# Substitutions in a minibinder against an Actinokineospora anti-sigma factor antagonist

The target is an anti-sigma factor antagonist from Actinokineospora, possibly a single domain of the full protein. Its binding site combines a hydrophobic patch between helices with a polar edge of serines and acidic loop residues.

Target sequence: MNDFNHTVSTDPGRVVVTVEGELDMHTSVEFKQVLMDLVADDTDLLVDLSGLTFVDSSGLSAFIAVHKSTLNHERASLLLARVPPFLNRILAVTGLAAVLPIAGAQANS

Starting minibinder, 83 residues: SAKEARRKEVVELMKGFWAATAPSVLRKTAGESPATVKAHLKDQAKALKEIVDAMPEELKDAKKELREIIKEINAEIDETYPN

Computed backbone of the complex, before any changes:
Amino acid sequence: MNDFNHTVSTDPGRVVVTVEGELDMHTSVEFKQVLMDLVADDTDLLVDLSGLTFVDSSGLSAFIAVHKSTLNHERASLLLARVPPFLNRILAVTGLAAVLPIAGAQANS
Amino acid sequence: SAKEARRKEVVELMKGFWAATAPSVLRKTAGESPATVKAHLKDQAKALKEIVDAMPEELKDAKKELREIIKEINAEIDETYPN
């Protein structure tokens, strides 16, 4: 049993990456590379975080790095969806919720 | 003030975030050499700095305080793992 799993699926117009488990020093390296490769392929990414149970500094830094990569890659994007409450609080308090693109912030009134 | 309260909340949350990170590293590296443990802790401290650097500049006072805390974290890692 792995501490972290991801699955990749294709929706119309985007790729959905769904995650489960703990994003830590070991699991974040490979996961970051998966997302970076998709950015390099000019992909519109939605990352479904509903299964995420833990994130440490390396995990959160990975999302920041991927986001920054999309800023330099005009035909790629990142969208974080279904952010669990523990992570949503971290993003809100640190102001990163205004930096990282979070699904539903403006579309679901 | 509300701005001062926000700064304190940001700093305390990030200190708590590091406090949870370090035990996770130690648990996940059980049985590895001290040099390997040190490298992982240093990588985590670097990642913490990357998070702080990404925070909006309206939090500049909190970011300044957190950068000093990260320097202290790195010094403690070097003290604990001197090799």
């Amino acid at each position: 049993m792995n501490d972290f799993n991801h699955t990749v699926s294709t929706d119309p117009g985007r790729v959905v990456v769904t995650v489960e488990g703990e994003l830590d020093m070991h699991t974040s390296v490979e996961f970051k590379q998966v997302l970076m490769d998709l950015v390099a392929d000019d992909t519109d990414l939605l990352v479904d975080l509903s299964g995420l149970t833990f994130v440490d500094s390396s995990g959160l830094s990975a999302f920041i790095a991927v986001h920054k990569s999309t800023l330099n890659h005009e035909r790629a994007s990142l969208l974080l969806a279904r952010v669990p409450p523990f992570l949503n609080r971290i993003l809100a308090v640190t102001g990163l919720a205004a930096v990282l693109p979070i699904a539903g912030a403006q579309a679901n009134s | 003030s509300a701005k001062e309260a926000r700064r304190k909340e940001v700093v305390e949350l990030m200190k708590g975030f590091w406090a949870a990170t370090a035990p996770s590293v130690l648990r996940k590296t059980a049985g590895e050499s001290p040099a390997t443990v040190k490298a992982h802790l240093k990588d985590q401290a670097k990642a913490l700095k990357e998070i702080v650097d990404a925070m909006p500049e309206e939090l500049k006072d909190a970011k300044k305080e957190l950068r000093e805390i990260i320097k202290e974290i790195n010094a403690e890692i070097d003290e604990t793992y001197p090799n």

On the target, the patch comprises L60, I64, I90, V93, T94 and L96. Beside it lie the helical S57, S58 and S61, followed by loops carrying E22, D24, M25, H26, F54 and D56. The binder covers this surface with helix 1, helix 2 and the loop after helix 2. All structures and effects on binding described here are computed, not measured.

Each candidate is made from the working design, the best so far, and compared with it.

## 1. L13->M + K28->Y + T29->V

With L13->M + K28->Y + T29->V in helix 1, predicted affinity is essentially unchanged. Binder M13 keeps the leucine's contacts with target I90 and V93 and also reaches R89. Binder Y28 trades a salt bridge to target D24 for contact with M25, while binder position 29 stays peripheral. The changes may be individually neutral or may cancel, and the starting sequence remains the working design.

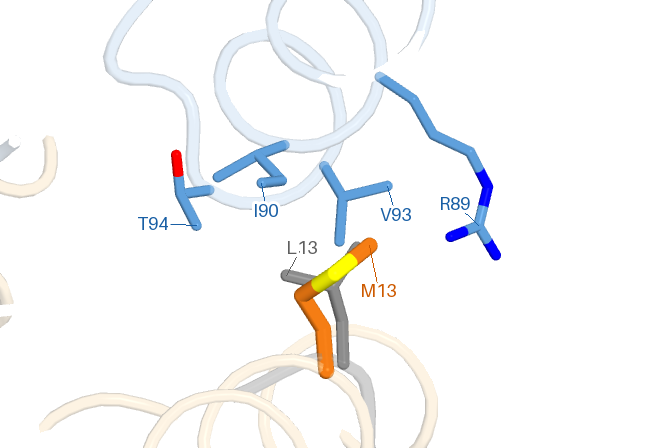
Binder L13->M beside target R89, I90, V93 and T94, with the old side chain gray, the new one orange and target residues blue. Throughout, dashed lines are the polar contacts of just the one model drawn; a bond that most other predictions lack is treated as absent in the text.

## 2. T21->R + I51->S + L59->H

The candidate with T21->R + I51->S + L59->H is expected to be a much weaker binder and is dropped. It cannot be placed reliably on the target, so only the old contacts offer clues. Binder I51, in helix 2, lies against target S57, L60, S61 and I64. Binder L59 meets target T94, and binder T21 skims target D56 and S57. Replacing hydrophobic side chains with polar ones is a plausible cause, though the arginine may contribute.

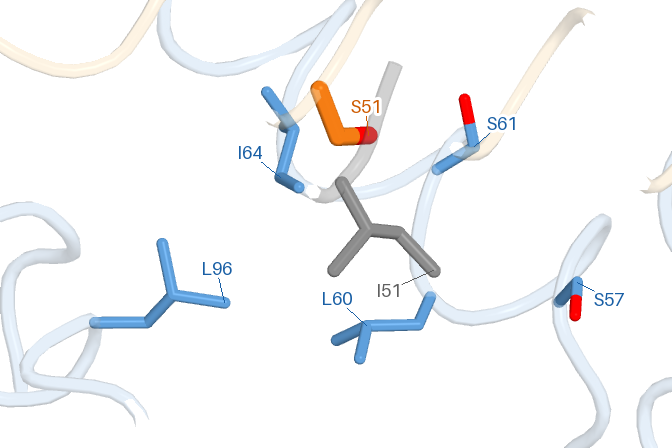
Binder I51->S, laid onto the earlier design's pose, near target S57, L60, S61 and I64.

## 3. E9->M + L13->H + M14->S

Predicted affinity decreases with E9->M + L13->H + M14->S, so none is kept. On binder helix 1, position 9 loses its salt bridge to target R89, and position 13 no longer reaches target I90. Binder R6 also loses its hydrogen bond to the target V93 backbone. The more polar H13 and S14 probably suit this hydrophobic patch poorly, but their effects are not separated.

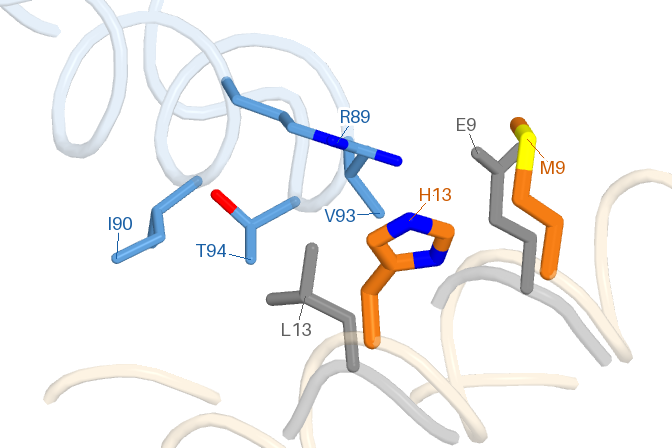
Binder L13->H and E9->M with target R89, I90, V93 and T94.

## 4. V10->I

V10->I makes no appreciable difference to predicted affinity. Either side chain rests on target V93. In the binder's loop, P56 gains contact with target V99 while L59 loses target T94. The extra carbon seems to offer no net benefit, and valine stays.

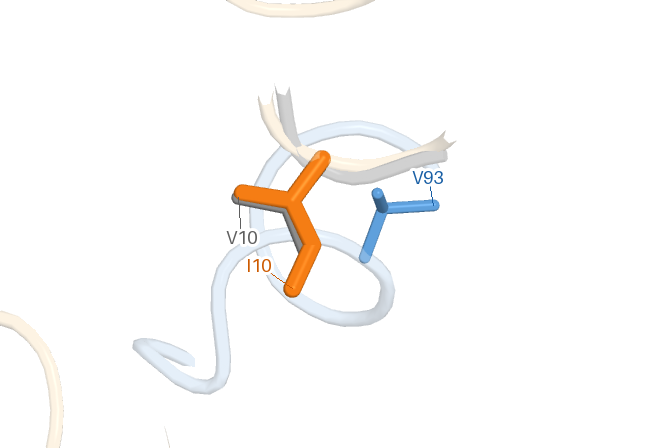
Binder V10->I next to target V93.

## 5. K28->N

After K28->N, the binder is expected to be about as strong as before. Asparagine gives up the salt bridge to target D24 and only grazes H26, and the bridge from binder E9 to target R89 also disappears. These ion pairs apparently add little, perhaps because water competes for the charges. The working design keeps K28.

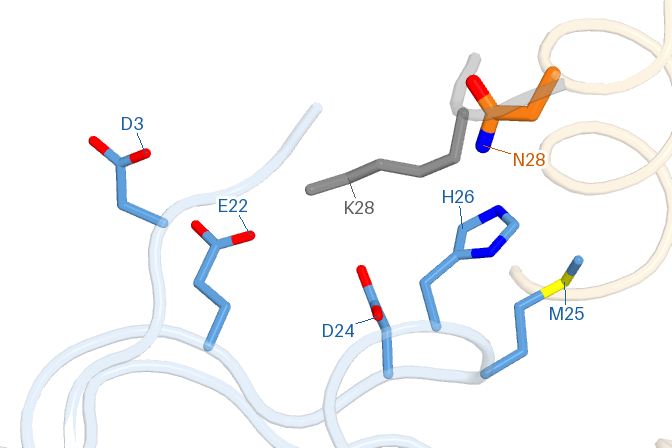
Binder K28->N near target E22, D24, M25 and H26.

## 6. M55->I

Predicted affinity increases with M55->I, which enters the working design. This residue sits in the loop just after binder helix 2 and touches target T94 and L96 both before and after. Elsewhere, binder K28 gains a backbone hydrogen bond with target H26, and binder E9 loses its salt bridge. Since the local partners are the same, the branched, less flexible isoleucine may simply fit them at a lower cost in conformational freedom.

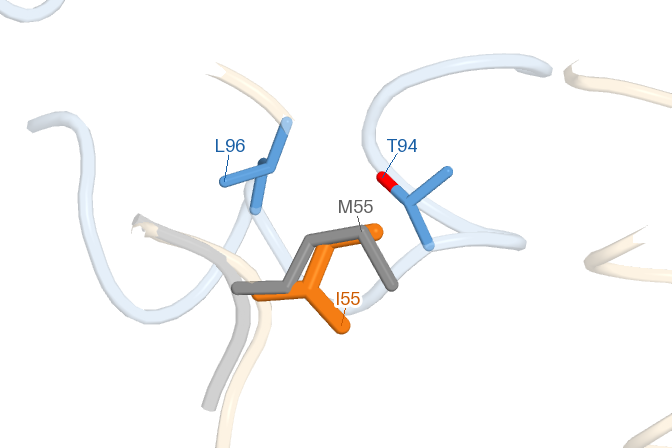
Binder M55->I against target T94 and L96.

## 7. H40->M + I51->H + P56->S

H40->M + I51->H + P56->S sharply decreases predicted affinity and is set aside. Binder H51 makes hydrogen bonds to target S61 and the S57 backbone, but loses I64. Binder S56 gives up the proline's contacts with target G95 and V99, while binder M40 still meets target M25. The new hydrogen bonds seem unable to repay the lost nonpolar contact.

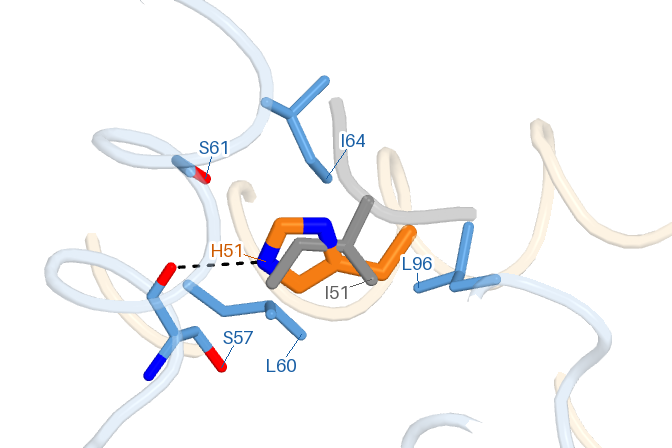
Binder I51->H among target S57, L60, S61 and I64.

## 8. K28->L + H40->M + I51->Y

A weaker binder is expected from K28->L + H40->M + I51->Y, so the working design stands. Binder Y51 reaches target L91, T94 and L96 and hydrogen-bonds to T94, but leaves S57 and S61. Binder L28 cannot keep the lysine's salt bridges to target E22 and D24, and binder M40 stays on target M25. Since removing the lysine is tolerated in candidate 5, the bulky tyrosine is a likelier culprit than the leucine.

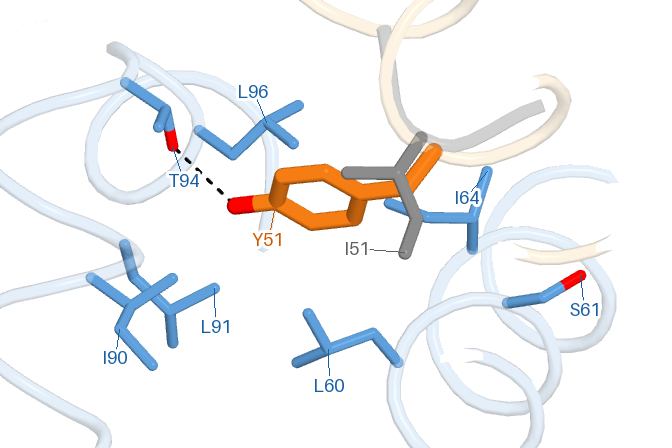
Binder I51->Y with target L60, I64, L91, T94 and L96.

## 9. A47->N

Predicted affinity holds steady with A47->N in helix 2. Alanine touches target S57, whereas asparagine extends to S58 and S61, and binder E9 regains its bridge to target R89. There is evidently room here, but the amide makes no hydrogen bond to these serines, which may explain the lack of gain. Alanine is retained.

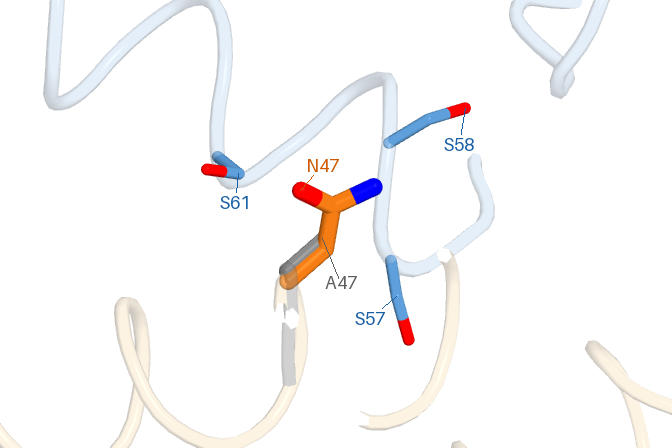
Binder A47->N facing target S57, S58 and S61.

## 10. T29->V + A47->L + I51->T

T29->V + A47->L + I51->T is expected to give a far weaker binder and is not kept. Binder T51 holds on to target L60 and I64 but loses S57 and S61. Binder L47 spreads over the target's serines, binder V29 stays on target M25, and binder Q44 loses its hydrogen bond to target D56. A smaller residue at 51 with a larger one a turn away may disturb the seating of helix 2.

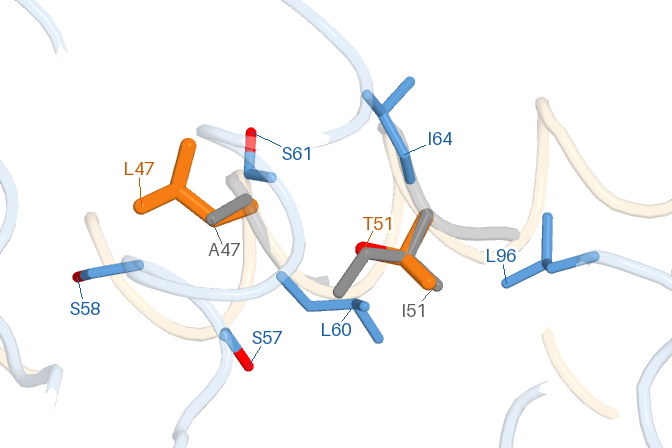
Binder I51->T and A47->L with target S57, S58, L60, S61 and I64.

## 11. L13->V + A20->G + V37->T

The candidate with L13->V + A20->G + V37->T is expected to be a stronger binder, and all three substitutions are carried forward. Binder V13 keeps target I90 and V93 while releasing R89, which again pairs with binder E9. Binder V10 gains target T94, and binder Q44 fits more closely against target D56. Binder G20 only brushes target F54, and binder T37 has no consistent partner. The smaller valine may let helix 1 settle better, but no substitution can be credited alone.

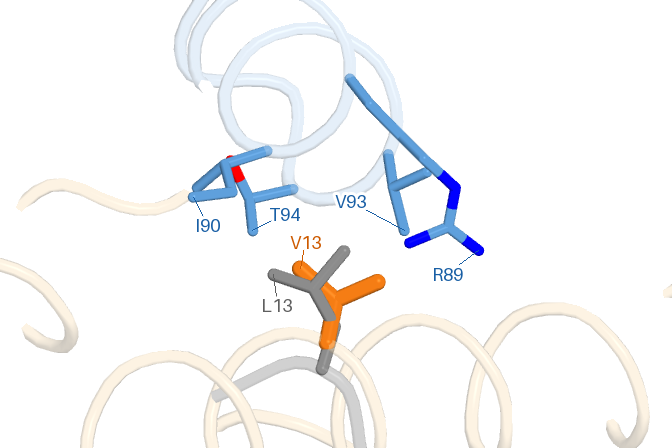
Binder L13->V beside target R89, I90, V93 and T94.

## 12. I51->S

On its own, I51->S decreases predicted affinity. Serine retains target L60 but loses S57, S61 and I64, and a new hydrogen bond from binder T21 to target S57 does not compensate. This is the cleanest evidence for keeping I51, whose nonpolar bulk appears to match the face of the target helix.

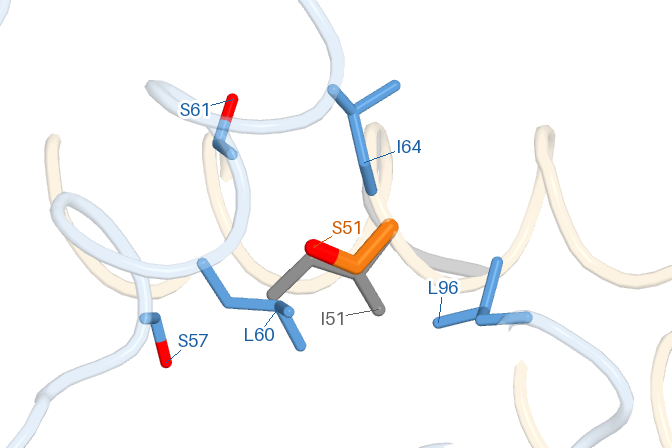
Binder I51->S opposite target S57, L60, S61 and I64.

## 13. E9->D

E9->D leaves predicted affinity about level and is not adopted. The shorter aspartate loses the salt bridge to target R89 and most of the contact with V93. As in candidate 5, that ion pair looks dispensable.

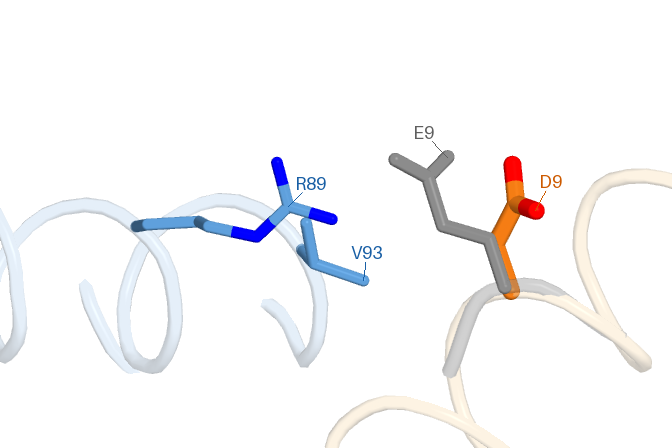
Binder E9->D near target R89 and V93.

## 14. V13->E + T21->V + I55->P

With V13->E + T21->V + I55->P, predicted affinity decreases steeply, and the candidate is discarded. Binder E13 gains a salt bridge to target R89 but loses I90. Binder V21 lacks the hydroxyl that bonds to the target S57 backbone, and binder P55 loses target T94 and L96. Each change removes a plausible support, so the blame cannot be apportioned.

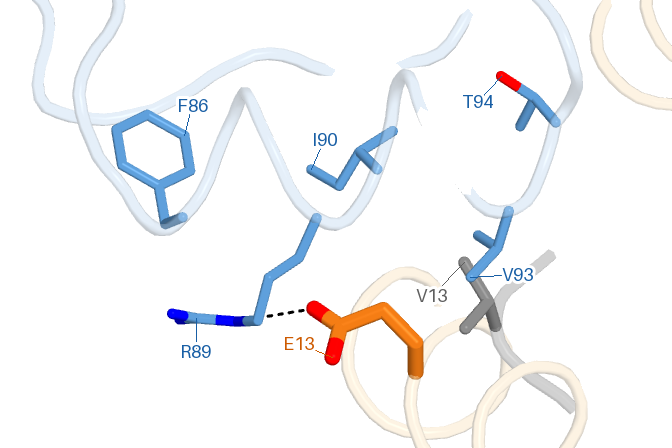
Binder V13->E with target F86, R89, I90 and V93.

## 15. P23->A + S24->N + K46->A

P23->A + S24->N + K46->A increases predicted affinity, and the set joins the working design. Binder N24 keeps the serine's contact with target F54 and adds a hydrogen bond to target D24, while binder T21 gains one to target S57. Neither A23 nor A46 of the binder engages the target consistently. The longer amide may be responsible, but alanine favors helices, and replacing a proline within helix 1 could matter as much.

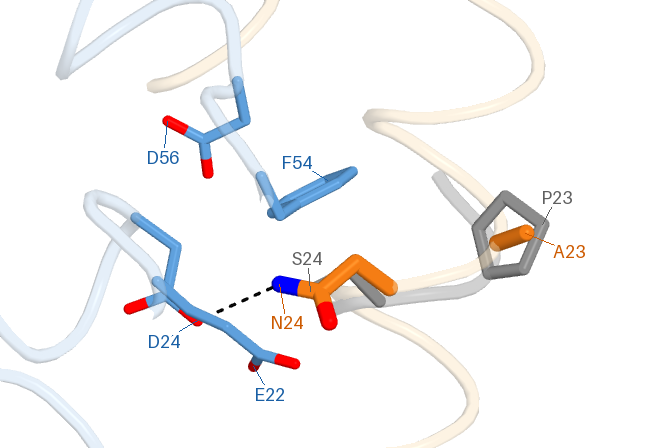
Binder S24->N and P23->A with target E22, D24, F54 and D56.

## 16. E9->W + N24->R + I51->T

The combination E9->W + N24->R + I51->T is expected to be a weaker binder and goes no further. Binder R24 forms salt bridges with target E22 and D24, although binder K28 loses its own to E22. Binder W9 remains on target V93. Threonine at binder position 51 again loses target S57 and S61, making it the leading suspect.

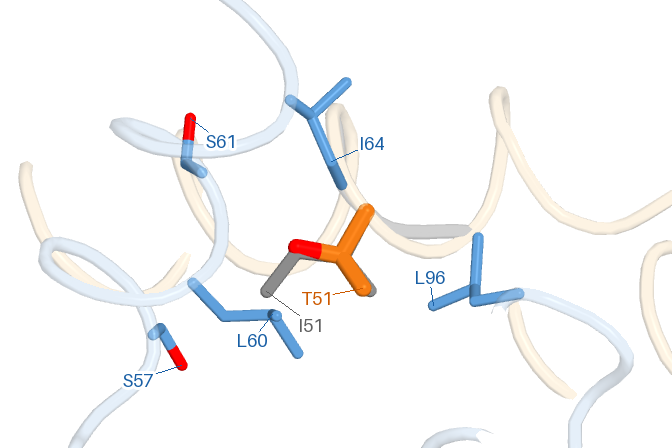
Binder I51->T beside target S57, L60, S61 and I64.

## 17. M14->F + H40->E + A54->K

Predicted affinity decreases for M14->F + H40->E + A54->K, leaving the working design as it is. Binder F14 still touches target T94, and binder E40 keeps target M25 while adding a hydrogen bond to H26. Binder K54 stays on target I64 but brings a positive charge close to target K68. Repulsion is possible, though the contacts do not establish the cause.

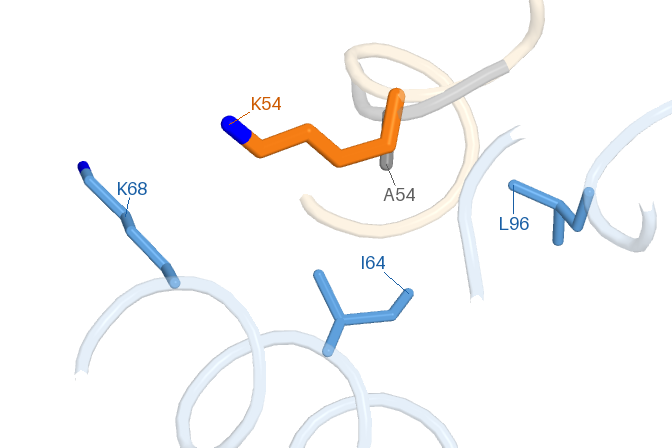
Binder A54->K near target I64, K68 and L96.

## 18. L48->F + E50->F + A54->P

L48->F + E50->F + A54->P, all in helix 2, yields much the same predicted affinity and is not retained. Binder F50 covers target S61, I64 and A65, where glutamate only skims S61. Binder P54 adds target L96, and binder F48 stays marginal. Meanwhile, binder Q44 and P56 lose close contact with target S57 and V99, respectively, which may offset the gains.

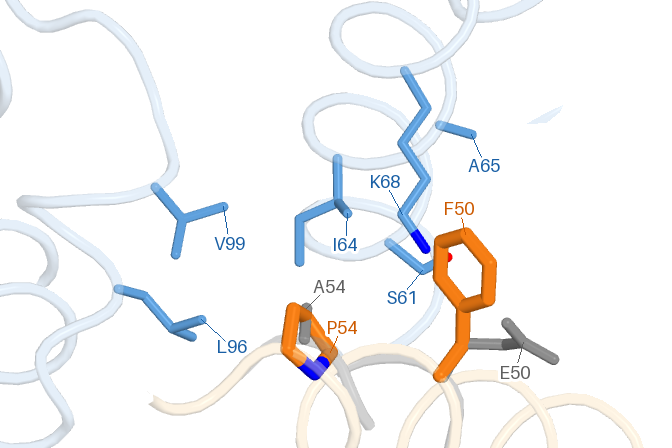
Binder A54->P and E50->F with target S61, I64, A65 and L96.

## 19. E9->K + G20->A + A54->R

A binder of similar strength is expected from E9->K + G20->A + A54->R, so the working design is unchanged. Binder K9 still rests on target V93 despite the reversed charge, and binder A20 hardly reaches target F54. Binder R54 keeps target I64 and approaches K68, as lysine does in candidate 17. That proximity alone is therefore unlikely to explain the earlier loss.

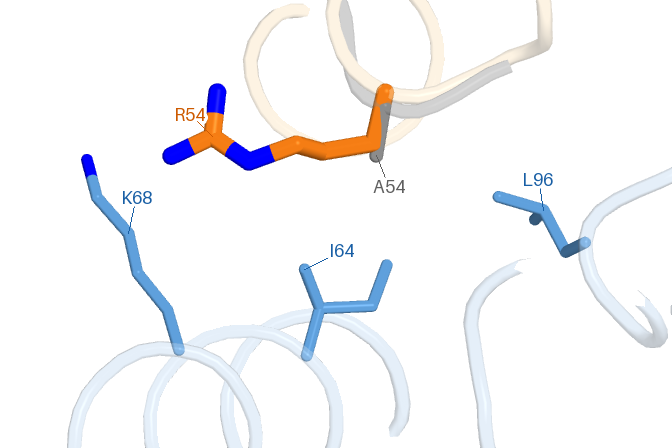
Binder A54->R near target I64, K68 and L96.

## The final design

The overall best is candidate 15, which carries L13->V + A20->G + P23->A + S24->N + V37->T + K46->A + M55->I. It is expected to be a much stronger binder than the starting design, and its interface is predicted with confidence.

Final sequence: SAKEARRKEVVEVMKGFWAGTAANVLRKTAGESPATTKAHLKDQAAALKEIVDAIPEELKDAKKELREIIKEINAEIDETYPN

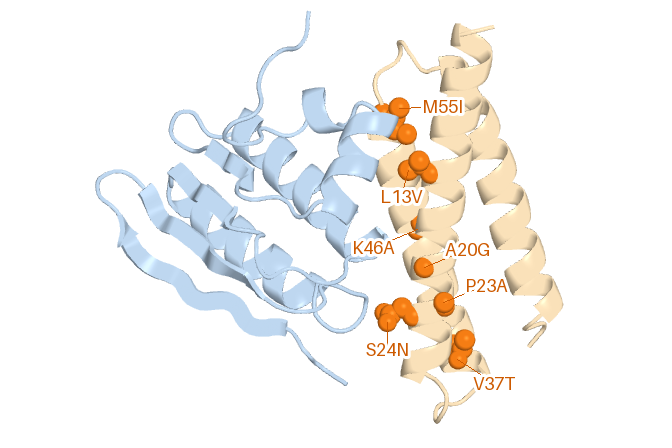
The final complex, with the target pale blue, the binder pale orange and side chains that differ from the start as orange spheres.

## What this target wants from a binder

The predictions favor compact, nonpolar side chains over the hydrophobic patch. Binder I51 spans target S57, L60, S61 and I64, and every candidate replacing it has lower predicted affinity. At binder position 55, isoleucine is preferred to methionine against target T94 and L96, flanked by binder P56 and L59. Binder V10, V13 and M14 together cover target I90, V93 and T94. Binder F17 reaches from target V55 to L60 and I90, although no substitution tests its importance.

Along the polar edge, the favored design uses neutral hydrogen-bonding groups: binder T21 to target S57, binder N24 to target D24, and binder Q44 to target D56, S58 and the S57 backbone. Salt bridges from binder positions 9 and 28 appear optional, and extra bulk at 10 or 47 brings no predicted gain.

The predictions argue most clearly against small polar or aromatic residues at binder position 51. They also disfavor histidine or glutamate at 13 and proline at 55, though that evidence comes from combined substitutions. In these models, a new hydrogen bond or salt bridge does not make up for a poorer hydrophobic fit.